Interviewer: What is the target, and where does the binder sit on it?

Designer: It is a DUF3887 domain-containing protein from Gilvimarinus, possibly just one domain of it. The site takes in a strand near the C terminus, the loop after it and a nearby helical patch, and it is rich in arginine and lysine. Every structure here is computed, and each effect rests on a predicted interface score rather than a measurement.

Interviewer: The target sequence is: MLRRLTATLLCLLCFHFVQAYEPSPQERQNAQATALQYIEHLNAGEYREAYDMHSELLNQRMDYERFAKSQAAFSDNSGKSLSDTLVGANWQLDPAKAPAEGFYVEYEFACEYQNVTPCEQTLVLYSELGERFSVMRHSRSYVNTQTGKRTGRFIAKPGNFSRL

The starting design, a 90-residue minibinder, is: MTVEEFEKEVEKRLKEIEENDGLTVDDVIEKLQEIVDELLELAVEEILKKNPSGDVPIKFPKFSTREGGKIYNWKLYVYPDGFNYEVEEA

What happens with Y to F at position 85 of the binder?

Designer: Y85, in the binder's third strand, pairs its backbone with the target's G152, lies against R150, T151 and F154, and hydrogen-bonds to S141. The variant comes out ahead in the prediction and becomes the parent sequence. F85 gives up the S141 bond but keeps the pairing and most of the packing, which suggests that this spot prefers a plain hydrophobic ring.

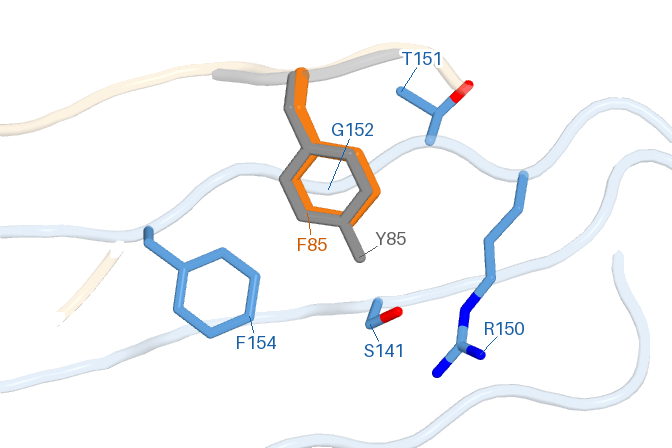
Y to F at position 85 beside target S141, G152 and F154, with the old side chain gray, the new one orange and target residues blue. These views use one predicted model apiece and draw its polar contacts as dashes; some don't hold up in repeat predictions, and the text doesn't count them.

Interviewer: And next door, N to E at position 84?

Designer: N84 rests against the target's R153 and hydrogen-bonds to it. Glutamate makes a better predicted binder, so it is carried forward. E84 forms a salt bridge with R153, and the binder's E41 gains a hydrogen bond to the target's G159 backbone. Charge may help, but so may a longer side chain lying along the arginine.

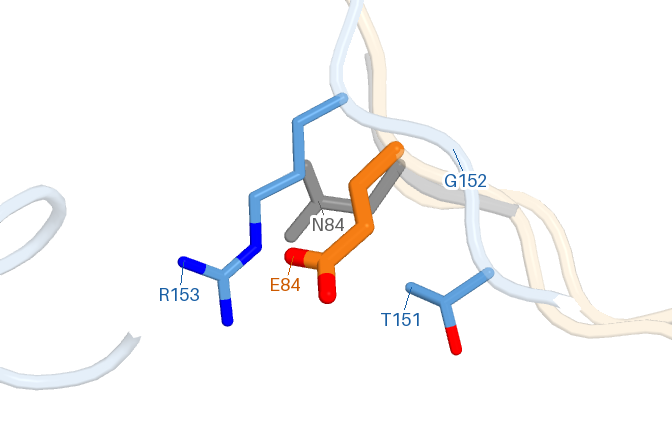
N to E at position 84, with target T151, G152 and R153.

Interviewer: What about D to Y at position 37, P to M at 80 and E to R at 86 together?

Designer: D37, in the second helix, touches the target's K157 and bonds to its backbone. P80, in a loop, grazes R61, and E86, in the third strand, forms a salt bridge with K149. This variant is far inferior by the score. Y37 now touches A156, M80 holds no lasting contact, and R86 meets T151 instead of K149. Losing acids and adding a positive charge at a basic site is a plausible cause, though the swaps cannot be separated.

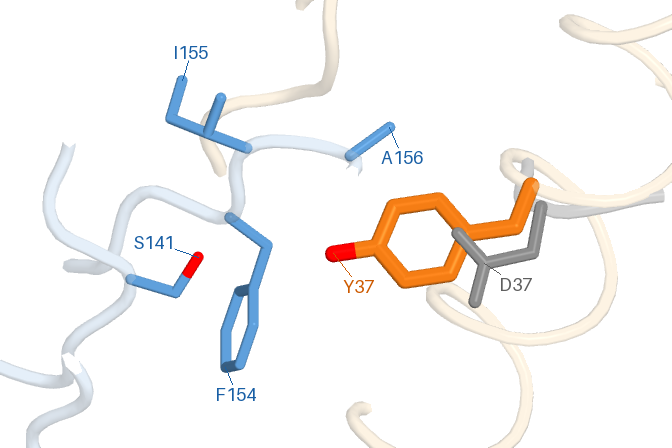
D to Y at position 37 near target F154, I155 and A156, with the old binder laid onto the new pose.

Interviewer: Suppose the only swap is E to L at position 86.

Designer: That again removes the partner of the target's K149, and the variant falls far behind in the prediction. L86 touches K149 and T151 but cannot form a salt bridge. With arginine also appearing in a poor variant, I infer that the negative charge matters here.

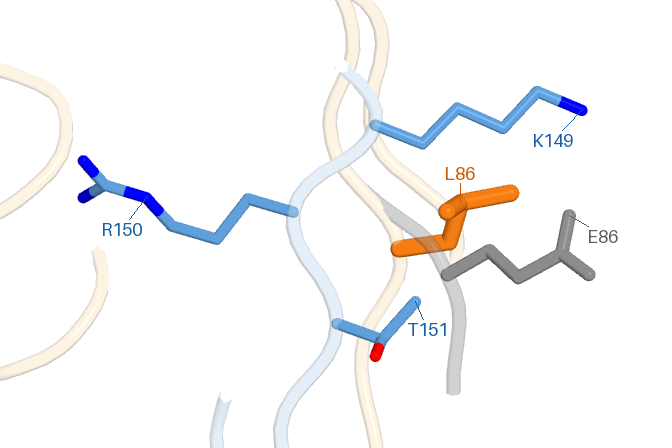
E to L at position 86, with target K149, R150 and T151.

Interviewer: How does D to Y at position 81 fare?

Designer: D81 sits in a loop, touching the target's R61 and M62, forming a salt bridge with R66 and bonding backbone to backbone with A156. Tyrosine gives a much poorer predicted binder. It keeps the backbone bond and leans on R66, but the salt bridge and the R61 and M62 contacts disappear. A small acid probably suits this arginine-lined spot better than a bulky ring.

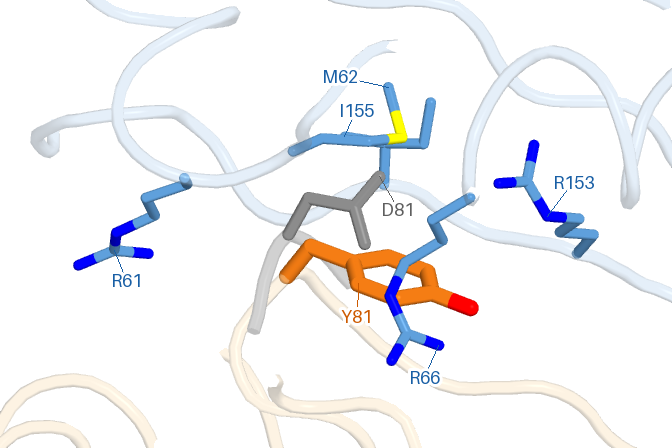
D to Y at position 81, with target R61, M62 and R66.

Interviewer: And V to I at position 87?

Designer: V87 pairs its backbone with the target's R150 and rests against that residue. Isoleucine is inferior by the score. It keeps both interactions, yet the binder's I29 and F85 lose touch with R150, so the extra methyl group may disturb the packing around it.

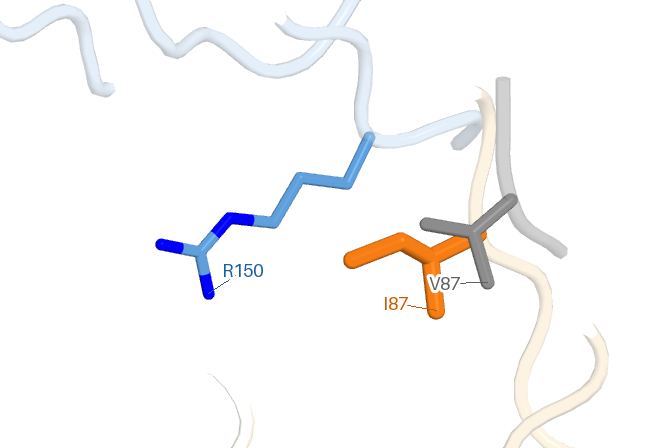
V to I at position 87, with target R150.

Interviewer: What does D to Q at position 26 do?

Designer: D26, in the second helix, forms a salt bridge with the target's R150. The variant is about level in the prediction, and the parent sequence stays. Q26 loses the bridge and only brushes E120. Perhaps the bridge is worth little because an acid here also sits near that negatively charged target residue.

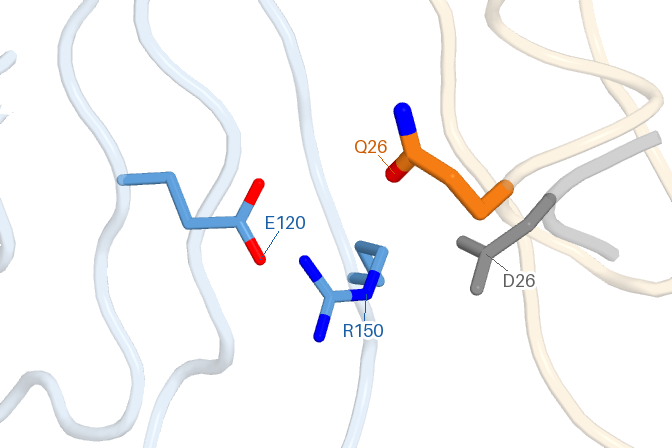
D to Q at position 26, with target E120 and R150.

Interviewer: Take F to G at position 85.

Designer: In the parent sequence, F85 covers the target's R150, T151, G152 and F154. The glycine variant is a far poorer predicted binder, and it has no reliable placement on the target, so I cannot describe new contacts. Removing the ring probably takes away an anchor, and glycine also tends to loosen a strand.

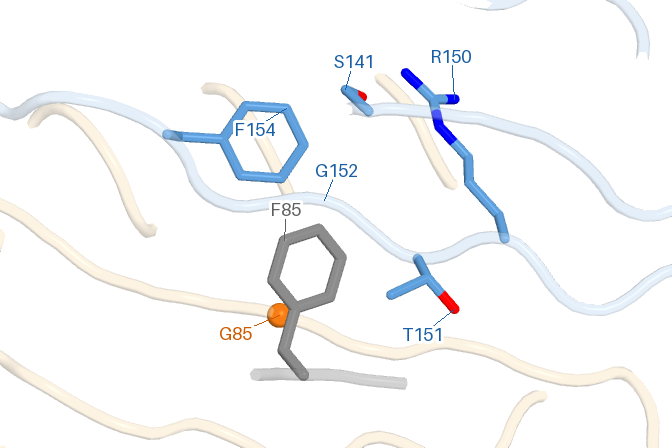
F to G at position 85, with target R150, T151, G152 and F154.

Interviewer: And F to Y at position 85, now that E84 is present?

Designer: This puts the hydroxyl back on the ring that lies across the target's strand. The variant comes out behind in the prediction. Y85 regains the S141 bond with the same packing, while the binder's E41 loses its bond to the G159 backbone. That agrees with the earlier comparison: the hydrogen bond may not repay the cost of tucking a polar group into the interface.

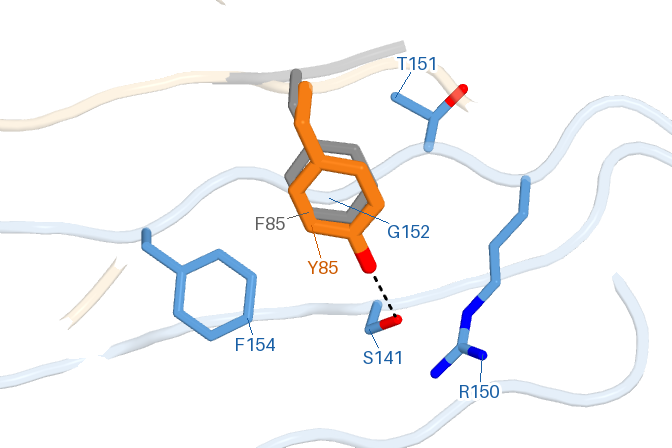
F to Y at position 85, with target S141, G152 and F154.

Interviewer: What about F to Y at position 83?

Designer: F83 lies against the target's F154 and pairs with its backbone. Tyrosine is inferior by the score. Y83 keeps those contacts, but the binder's I29 loses F154 and its F85 loses R150. The hydroxyl finds no partner on the target and may unsettle the hydrophobic cluster.

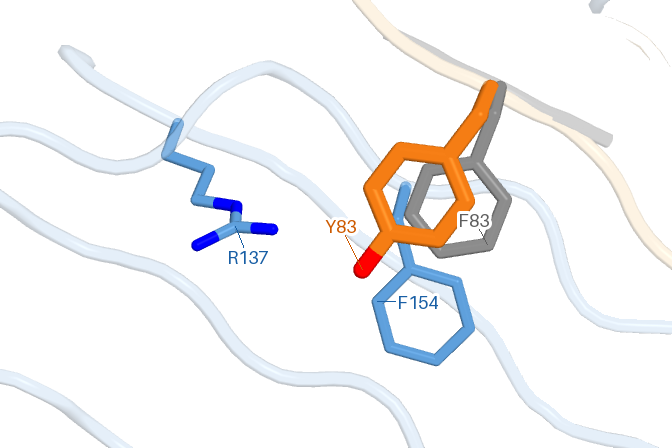
F to Y at position 83, with target R137 and F154.

Interviewer: How about L to K at position 48, Y to K at 72 and K to E at 75?

Designer: L48 is in the second helix, the others are in the second strand, and none holds a lasting target contact in the parent sequence. The variant comes out ahead in the prediction, and all three swaps are carried forward. K48 skims the target's Q60 and R61, K72 and E75 stay clear, and the binder's D81 adds packing against R66. These contacts do not really explain the gain, and no single swap can take credit.

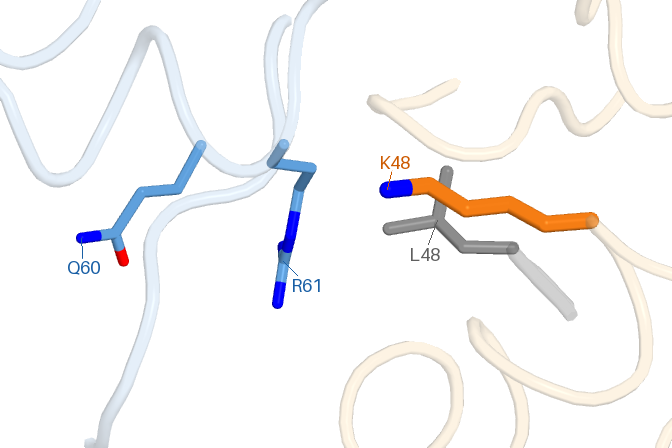
L to K at position 48, with target Q60 and R61.

Interviewer: And Q to F at position 33?

Designer: Q33, in the second helix, rests against the target's R137. Phenylalanine makes a poorer predicted binder. It touches the same arginine and gains nothing further, so the contacts leave the drop unexplained.

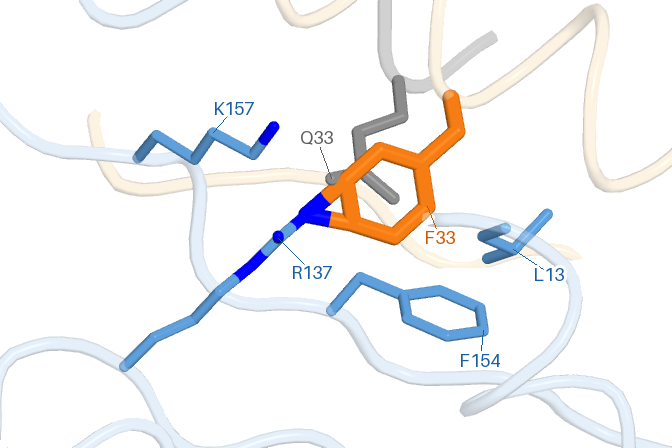
Q to F at position 33, with target R137, F154 and K157.

Interviewer: What happens with F to L at position 83?

Designer: F83 has its packing and backbone pairing with the target's F154, and here also a backbone hydrogen bond to R153. The score hardly moves, so F83 stays. L83 loses the R153 bond but keeps both interactions with F154. Alongside the tyrosine result, this suggests that the position needs a nonpolar side chain, though not necessarily a ring.

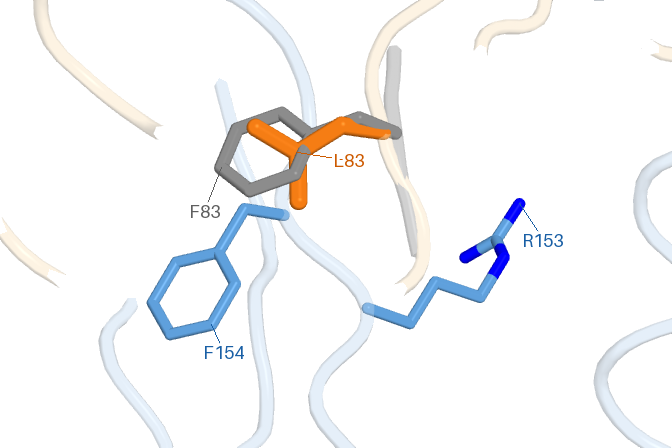
F to L at position 83, with target R153 and F154.

Interviewer: And E to L at position 84?

Designer: E84 lies along the target's R153 and forms a salt bridge with it. Leucine is roughly equal by the score, and the parent sequence is unchanged. L84 touches R153 and T151 with no bridge. Charge therefore seems dispensable here, perhaps because nonpolar contact can stand in for it.

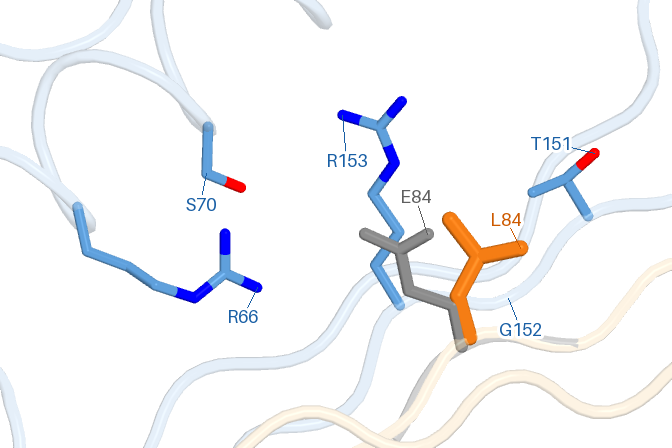
E to L at position 84, with target T151 and R153.

Interviewer: What of I to F at position 29, G to A at 82 and E to N at 88?

Designer: I29, in the second helix, touches the target's F154. In the third strand, G82 grazes the stretch from R153 to A156, and E88 rests against K149. Together the swaps come out behind in the prediction. F29 meets S141 instead of F154, A82 and N88 keep their neighbours, and the binder's F85 loses T151. The larger ring may disrupt the cluster around F154, but any of the swaps could be responsible.

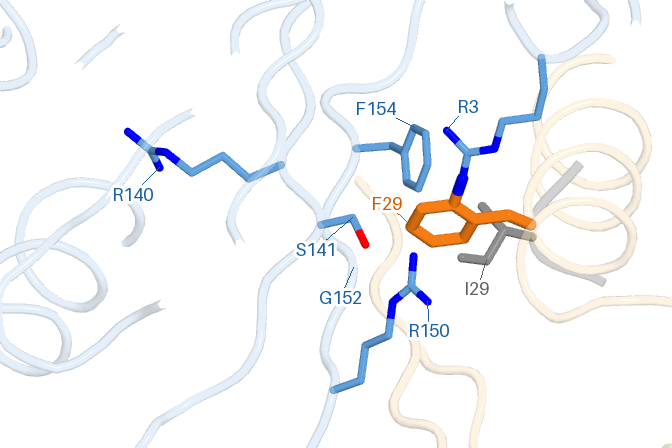
I to F at position 29, with target S141, R150 and F154.

Interviewer: How does K to Y at position 48 turn out?

Designer: K48 only skims the target's Q60 and R61. Tyrosine is superior by the score and joins the parent sequence. Y48 hydrogen-bonds to the R61 backbone and lies against F161. Both ring and hydroxyl find partners, which probably extends the interface, and a positive charge near R61 is gone too.

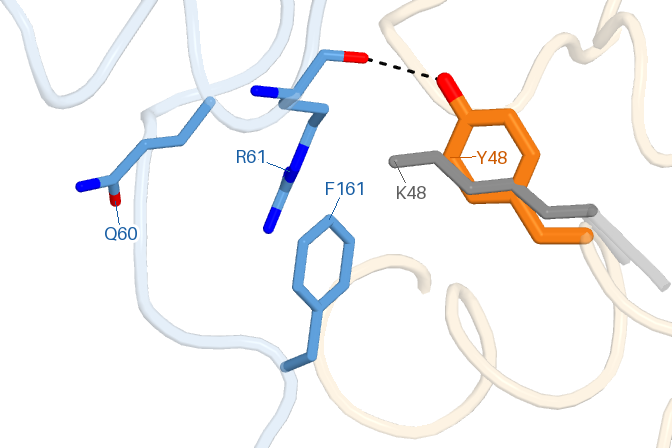
K to Y at position 48, with target Q60, R61 and F161.

Interviewer: And V to A at position 25, D to L at 26 and Y to I at 79?

Designer: V25 touches the target's R150 from the second helix, and D26 bridges to it while sitting near E120. Y79, in the second strand, leans on R66. The variant is a poorer predicted binder. None of the new residues holds on to the target, and the binder's D81 loses packing against R61 and R66. Since losing the D26 bridge made little difference with glutamine, lost packing is the likelier cause, though no swap is isolated.

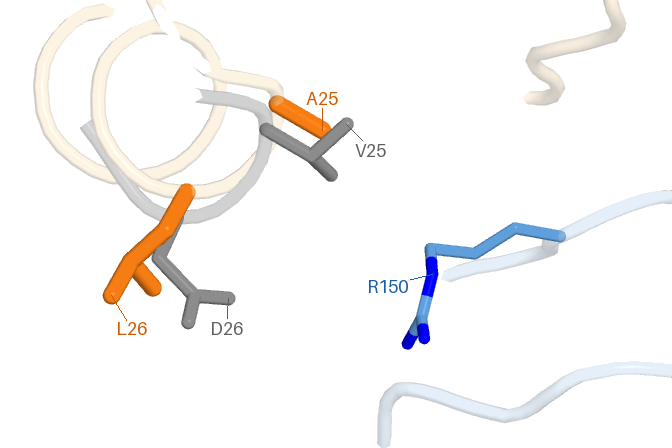
D to L at position 26 and V to A at position 25, with target R150.

Interviewer: Which design is best overall?

Designer: The variant with Y48, which also carries K72, E75, E84 and F85. It is a far better predicted binder than the starting design, and its interface is modelled with confidence. Its sequence is: MTVEEFEKEVEKRLKEIEENDGLTVDDVIEKLQEIVDELLELAVEEIYKKNPSGDVPIKFPKFSTREGGKIKNWELYVYPDGFEFEVEEA

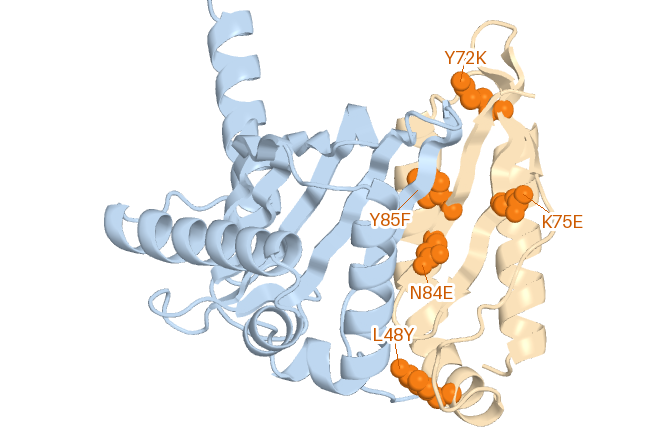
The final complex, with the target pale blue, the binder pale orange and side chains that differ from the start as orange spheres.

Interviewer: So what does this target want from a binder?

Designer: The predictions favor a strand paired with the target's R150, G152 and F154 through binder positions 87, 85 and 83. They prefer valine at 87, phenylalanine at 85, and phenylalanine or leucine at 83. Acids appear important at 81, facing the target's R66, and at 86, facing K149, whereas 84 accepts glutamate or leucine and 26 accepts aspartate or glutamine. Tyrosine at 48 adds contact with the target's R61 and F161. They argue against glycine at 85, tyrosine at 83 or 85, extra bulk at 33 or 87, and giving up the acids at 81 and 86.